The target was the bacterial epoxyqueuosine reductase QueH.

Target sequence: MLVLRKPERKPEKTLVHICCAPDATYGIPAIGEVFGEVVGFFYNPNIHPEAEYLKRLEETRKLSRIYGFPLVEGAYDVARWMDAVKGLEEEPERGKRCRVCIELRMEKAMETAKKLGADAVTTVLTVSPKKLPTMVNEAGRRLAEEKGIIFIELDLKKKDGFKKSVELTKKLGIYRQNYCGCVYSFRE

Starting binder sequence: MSEKEKRRLKQKLVKVKIGPGLYVSPPGKVSKKSLKRVRKFIEKDSSDKNIQKVMKIYLKGAKLALTKSPDEQEKLFEKLVEKYLK

In silico complex, binder last:
């Protein structure tokens, strides 16, 4: 894990957005060593079909019991996600659609963190080599400034973070997905 | 659907609503009595302050799952609920 920007104050409680259990296998313990107590937050209205969403949710629940962190679950807001990405269906992977998707999830994470009394927000999205740390962290930083909350800017794939997540996923018997979850990623 | 997937779906039925579109999963093995008390506490007063009390207890309960058997964790979590959610 590489900390790209040190927060001004060390948080006591950090809400961690979890896209999937494999990234959380490394991301959660790495964040928890430095950034206080962890509350996991599963909010991924982008995952389709619903059977895949439920599978990723169940694996995240399993991980929360193994690691001993509370898991908060957001709604499966498919209609809200569809409205947010309307007109972006043909955008390339890691393009404007993915940026809007990340922003939607980070905004909800920050609203939830304020409600739950967490000091800071971060995400495990940067464990995967398929995510752009700059896109994720720029969105998080901008939204955090708007909302008046700390966003912890990380590159979780650095220092073998992705390799460690693959090893931990195998060790724990956690399902590893083969696509981001977005219905428009099925084209591949 | 596999038998494992059916069990996992049954486990999600024990989640607790803590706000509009927000749920918390059990911190481990949790009794029906404890879940009922948590639900009643939030239903009576869903203020952020009370939600934060529930989250504090869920943080404690989740840590108990690391060091206690499922039956011990369930018993200790029930004591936390009785002590802190009145």
């Amino acid at each position: 894990m590489l900390v790209l920007r040190k927060p001004e104050r060390k948080p006591e409680k950090t809400l961690v957005h979890i896209c999937c259990a494999p990234d959380a296998t490394y991301g959660i313990p790495a964040i928890g060593e430095v950034f206080g107590e962890v509350v996991g937050f599963f909010y991924n209205p982008n995952i389709h079909p619903e059977a895949e969403y439920l599978k990723r949710l169940e694996e995240t629940r399993k991980l929360s019991r193994i690691y001993g962190f509370p898991l908060v679950e957001g709604a499966y807001d498919v209609a809200r996600w569809m409205d947010a990405v309307k007109g972006l269906e043909e955008e390339p992977e890691r393009g404007k659609r993915c940026r809007v998707c990340i922003e939607l999830r980070m905004e909800k994470a920050m609203e939830t963190a304020k409600k739950l009394g967490a000091d800071a927000v971060t995400t495990v999205l940067t464990v995967s080599p398929k995510k752009l740390p700059t896109m994720v962290n720029e969105a998080g930083r901008r939204l955090a400034e708007e909302k008046g909350i700390i966003f912890i800017e990380l590159d979780l794939k650095k220092k073998d973070g992705f390799k460690k997540s693959v090893e931990l996923t195998k060790k724990l018997g956690i399902y590893r997905q083969n696509y981001c979850g977005c219905v428009y990623s099925f084209r591949e | 659907m596999s038998e494992k997937e059916k069990r996992r779906l049954k486990q999600k039925l024990v989640k607790v609503k803590i706000g509009p579109g927000l749920y918390v999963s059990p911190p481990g093995k949790v009794s029906k009595k404890s879940l009922k008390r948590v639900r009643k506490f939030i239903e009576k007063d869903s203020s952020d302050k009370n939600i934060q009390k529930v989250m504090k207890i869920y943080l404690k309960g989740a840590k108990l799952a690391l060091t206690k058997s499922p039956d011990e964790q369930e018993k200790l979590f029930e004591k936390l609920v009785e002590k802190y959610l009145k």

All structures and changes in binding described here were computed, and none was checked by experiment.

## Candidate 1

The binder's isoleucine 18 and serine 25 were both changed to arginine. Ile18 had grazed the target's Lys115 and Leu116, while Ser25, on strand 2, had made a backbone hydrogen bond with target Leu71. The pair was computed to be strongly unfavorable. No reliable pose emerged, so neither substitution could be singled out, though added positive charge may have suited this lysine- and arginine-bearing surface poorly.

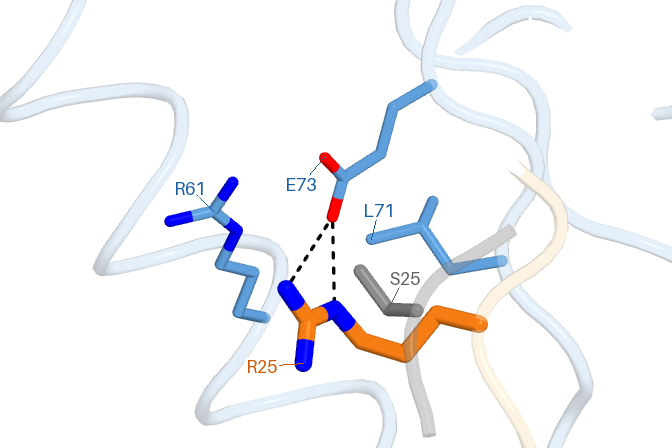
Serine 25 (old side chain, gray) to arginine (new, orange), with target Arg61, Leu71 and Glu73 (blue). Here and below, any dashes link polar atoms that lie close in one sampled model; some don't hold up in repeat predictions, and the text doesn't count them.

## Candidate 2

Glycine 21, a binder loop residue hydrogen-bonded backbone to backbone with target Ala75, was changed to tyrosine. By the model, binding became far less likely. Tyr21 lay against Ala75 without that bond, and binder Leu59 lost target Pro70. The loop probably needed glycine's flexibility or small size.

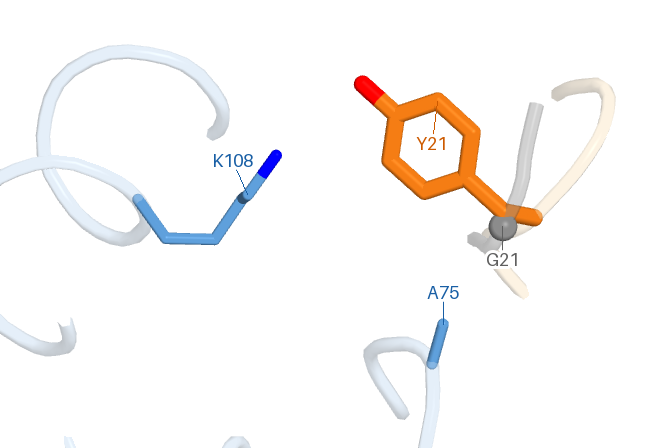
Glycine 21 to tyrosine, with target Ala75 and Lys108.

## Candidate 3

The binder's lysine 12, in a loop with no lasting target contact, became methionine. This was computed to be favorable, and the candidate became the current lead. Met12 made no lasting contact either, but binder Arg8, Gln11 and Ile18 gained target Glu50, Arg61 and Val72, respectively, while Met55 lost Val39. The benefit was presumably indirect, perhaps through loop shape or reduced positive charge.

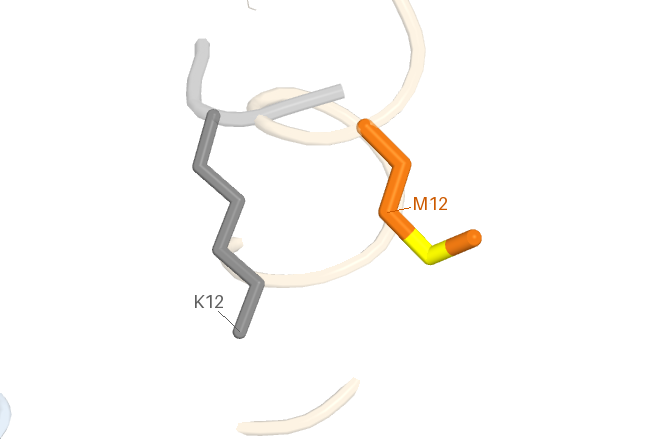
Lysine 12 to methionine, with the old binder overlaid on the new pose and no target residue near enough to draw.

## Candidate 4

The binder's proline 26 was changed to threonine, and tyrosine 58 to phenylalanine. Pro26, on strand 2, had no persistent contact, and Tyr58, on helix 3, only brushed target Pro70. The candidate was more likely to bind, by the model, and replaced the current lead, carrying Met12 forward.

Phe58 rested against Pro70, and Thr26 grazed it. The binder's N-terminal region gained target Ile66 and Leu172, while the contacts gained in candidate 3 disappeared. Removing proline may have relaxed the strand, and removing the hydroxyl may have suited nonpolar Pro70, but neither was tested alone.

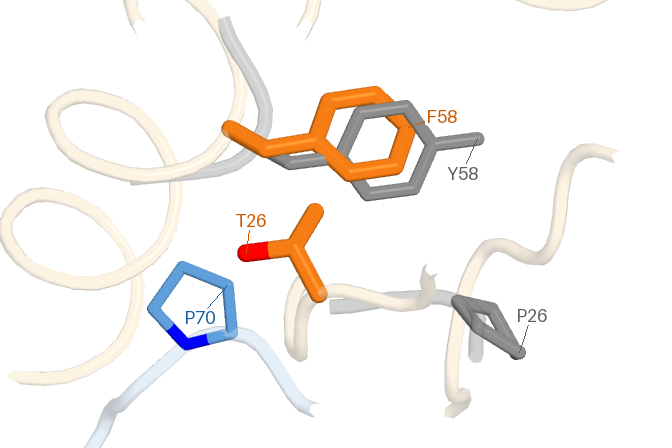
Tyrosine 58 to phenylalanine and proline 26 to threonine, with target Pro70.

## Candidate 5

This candidate changed the binder's isoleucine 18 to tyrosine and leucine 66 to phenylalanine. Ile18 had skimmed target Leu116, and Leu66, on helix 3, had lain against target Tyr67 and Gly68. Together they were computed to be highly unfavorable. Tyr18 pressed on Leu116 and Phe66 kept only Tyr67, while binder Phe58 lost Pro70 and Ala62 lost Gly68. One or both rings may have displaced helix 3.

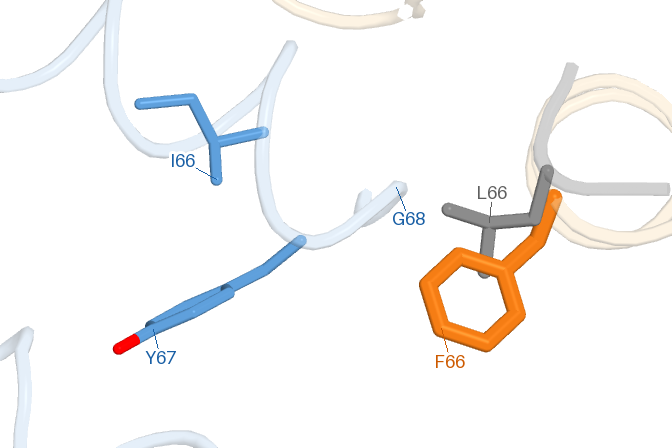
Leucine 66 to phenylalanine, with target Ile66, Tyr67 and Gly68.

## Candidate 6

On the binder's helix 1, glutamate 5 was changed to asparagine. Glu5 had touched target Ile66 and formed a salt bridge with Lys171. Predicted binding was about the same, and the current lead stayed. Asn5 only brushed Ile66 and Leu172, suggesting that the salt bridge was dispensable.

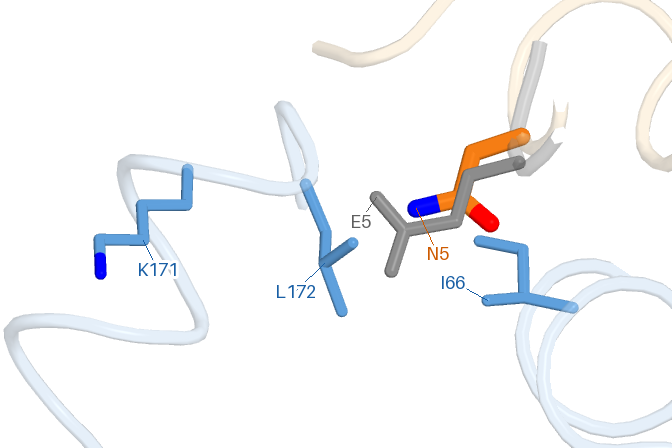
Glutamate 5 to asparagine, with target Ile66, Lys171 and Leu172.

## Candidate 7

The binder's aspartate 48, on helix 3 and salt-bridged to target Lys115, became glutamate. The substitution was computed to be roughly neutral and was not kept. Glu48 touched Lys115 without the bridge, while binder Ile51 gained Leu116 and Leu22 lost Lys115. This charge pair apparently contributed little.

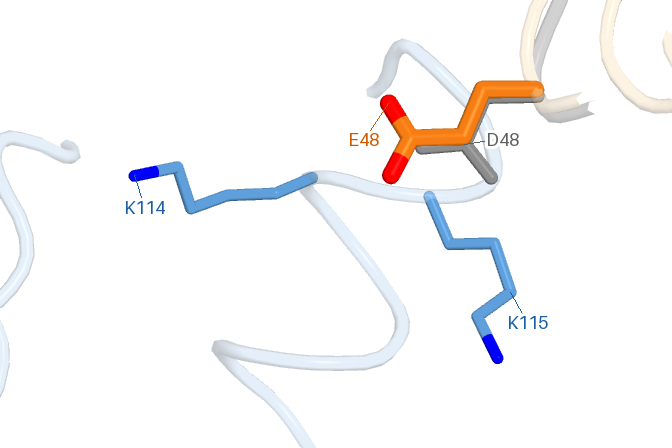
Aspartate 48 to glutamate, with target Lys114 and Lys115.

## Candidate 8

Phenylalanine 58 of the binder, which rested against target Pro70, was changed to leucine. By the model, binding was about as likely as before, so Phe58 stayed. Leu58 only grazed Pro70, but binder Thr26 settled against it. That may have compensated, and an aromatic ring did not seem essential here.

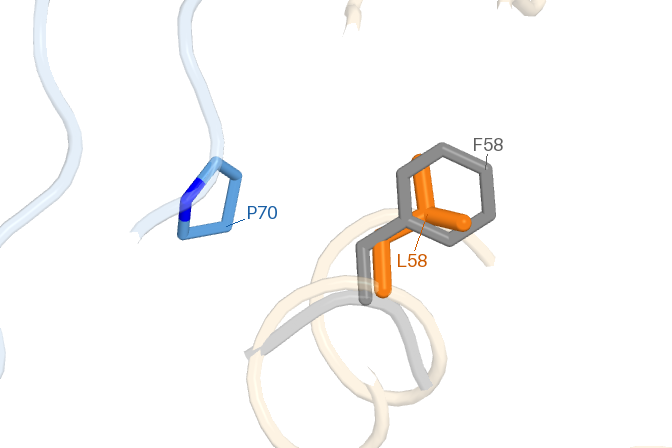
Phenylalanine 58 to leucine, with target Pro70.

## Candidate 9

Valine 24, on the binder's strand 2 and in contact with target Val72, became tryptophan. This candidate was far less likely to bind than the current lead, by the model. Trp24 reached Val39, Pro70 and Val72, but binder Ser25 lost a hydrogen bond to Leu71 while gaining one to Glu73, and Pro27 lost Ser64 and Gly68. The large ring probably pushed the strand out of position.

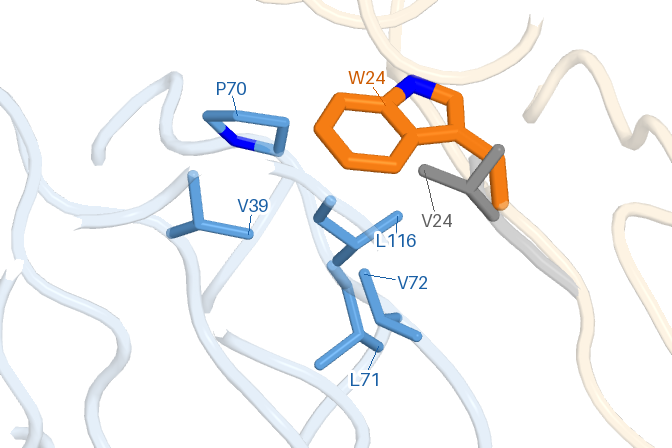
Valine 24 to tryptophan, with target Val39, Pro70, Leu71, Val72 and Leu116.

## Candidate 10

The binder's alanine 62, on helix 3, was changed to glycine. It had nestled against the target loop of Gly68, Phe69 and Pro70. The change was computed to be unfavorable. Gly62 merely skimmed Gly68, and binder Phe58 lost Pro70. The methyl group likely filled a small space, and glycine may also have loosened the helix.

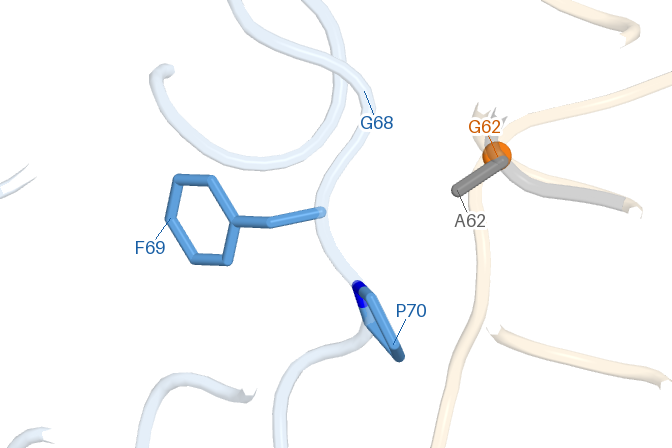
Alanine 62 to glycine, with target Gly68, Phe69 and Pro70.

## Candidate 11

Leucine 9, on the binder's helix 1, had lain against target Lys62 and Ile66 and was changed to phenylalanine. Binding became much less likely, by the model. Phe9 found no stable contact, binder Glu5 and Arg8 lost their packing against Ile66, and Met1 lost Leu172. The rigid ring apparently could not fit where leucine had, dislodging the helix.

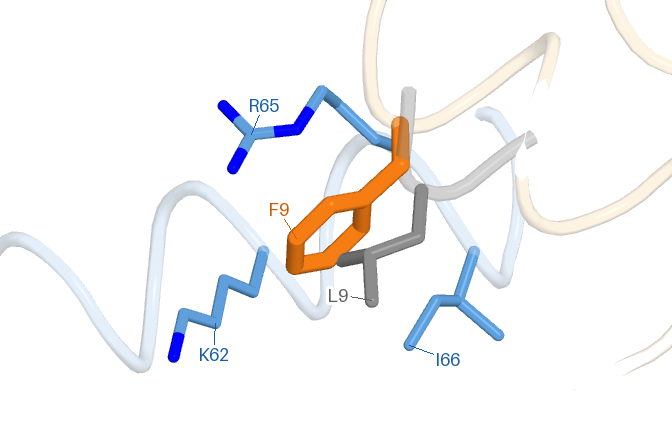
Leucine 9 to phenylalanine, with target Lys62, Arg65 and Ile66.

## Candidate 12

The binder's glutamate 5 became phenylalanine, and glutamine 11 became tryptophan. Glu5 had contacted target Ile66 and Lys171, while Gln11, in a loop, had hydrogen-bonded through its backbone to Arg65. The combination was computed to be unfavorable. Phe5 lay against Ile66 and Leu172, and Trp11 only brushed Arg65. Since Asn5 had been tolerated without the salt bridge, added bulk or the lost Arg65 bond seemed likelier causes.

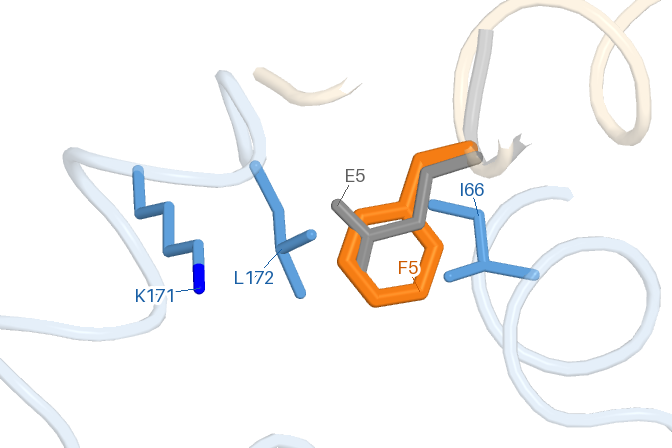
Glutamate 5 to phenylalanine, with target Ile66, Lys171 and Leu172.

## Candidate 13

Here the binder's isoleucine 18 became valine, and tyrosine 23 became isoleucine. Ile18 had grazed target Leu116, and Tyr23 had paired backbones with Glu73. The model showed essentially no change in binding, and the current lead stood. Val18 had no lasting contact, and binder Lys15 lost its salt bridge to Glu73. Ile23 preserved the backbone bond, which probably mattered more than the side chain.

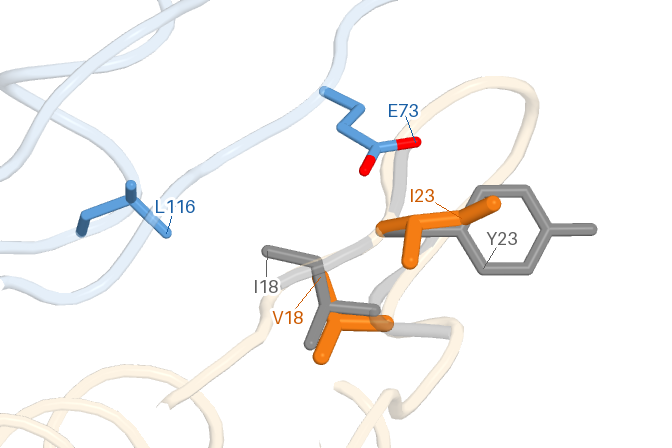
Tyrosine 23 to isoleucine and isoleucine 18 to valine, with target Glu73 and Leu116.

## Candidate 14

The binder's leucine 9 was changed to arginine, and isoleucine 51 to leucine. Leu9 had touched target Lys62 and Ile66, and Ile51, on helix 3, had touched Lys115. By the model, the candidate was less likely to bind. Arg9 kept Ile66 and hydrogen-bonded with Arg65 and Leu172, and Leu51 added Leu116. However, binder Met1 lost Leu172 and Glu5 lost Ile66, as with Phe9. This hinted at a poor fit at position 9, although the substitutions were not separated.

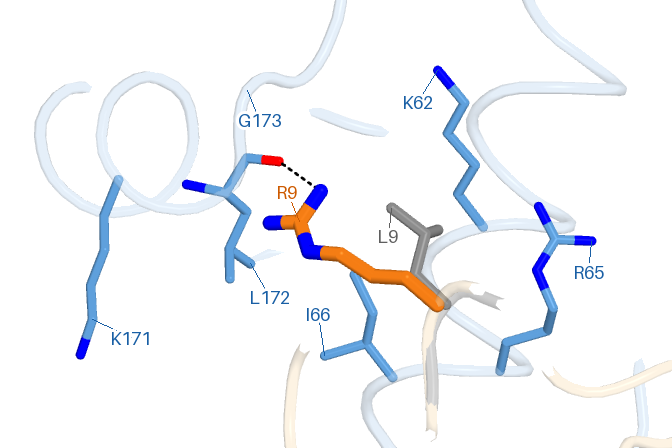
Leucine 9 to arginine, with target Lys62, Arg65, Ile66, Lys171 and Leu172.

## Candidate 15

Aspartate 48, the binder's salt-bridge partner for target Lys115, was changed to proline. The computed effect was negligible, and Asp48 was retained. Pro48 only skimmed Lys115, binder Leu22 and Ile51 lost that lysine, and Ile51 gained Leu116. As with glutamate, the bridge appeared expendable.

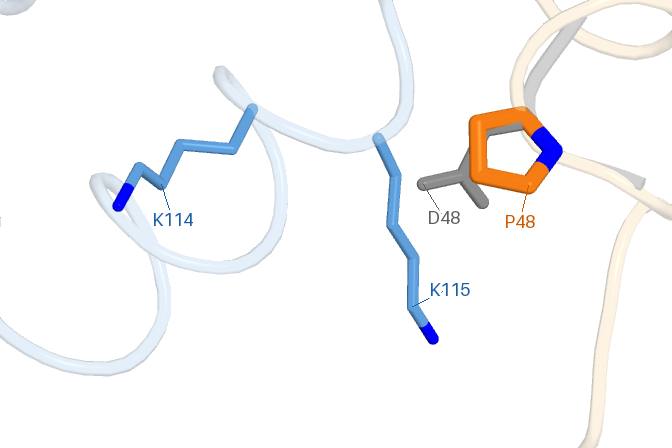
Aspartate 48 to proline, with target Lys114 and Lys115.

## Candidate 16

The binder's leucine 66, which lay against target Tyr67 and Gly68, became valine. Binding was about equally likely, by the model, and the substitution was not adopted. Val66 kept only Gly68, suggesting that the Tyr67 contact was optional.

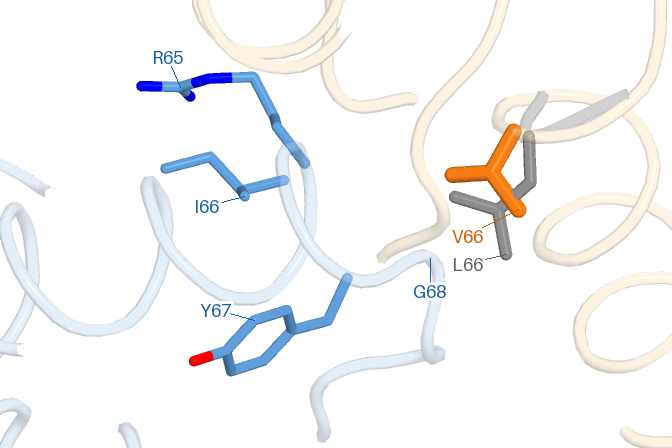
Leucine 66 to valine, with target Arg65, Ile66, Tyr67 and Gly68.

## The resulting design

Candidate 4 was the best overall, combining lysine 12 to methionine, proline 26 to threonine and tyrosine 58 to phenylalanine. By the model, it was far more likely to bind than the starting design, and its interface was predicted with confidence.

Final binder sequence: MSEKEKRRLKQMLVKVKIGPGLYVSTPGKVSKKSLKRVRKFIEKDSSDKNIQKVMKIFLKGAKLALTKSPDEQEKLFEKLVEKYLK

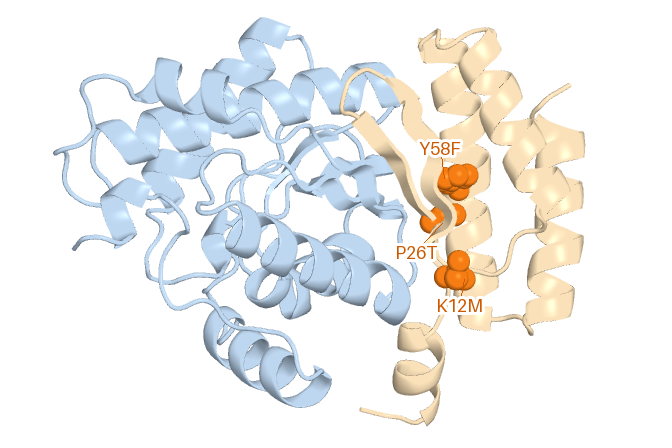
The final complex, with the target pale blue, the binder pale orange and the substituted side chains as orange spheres.

## What the predictions favored

The predictions favored backbone pairing of binder positions 21, 23 and 25 with target Ala75, Glu73 and Leu71, with glycine at 21 and a compact valine at 24. On helix 3, they favored alanine at 62 against the target's Gly68–Pro70 loop and accepted phenylalanine or leucine at 58 and leucine or valine at 66. Binder Met55 and Leu59, never varied, covered nonpolar target residues including Val39. On helix 1, leucine was preferred at 9, against target Lys62 and Ile66. Methionine was favored over lysine at 12, despite making no lasting contact.

The salt bridges from binder positions 5 and 48 appeared optional. The changes to avoid were large rings at 9, 21 and 24 and glycine at 62. Paired aromatics at 18 and 66 or at 5 and 11 were also disfavored, as were both candidates that introduced arginine.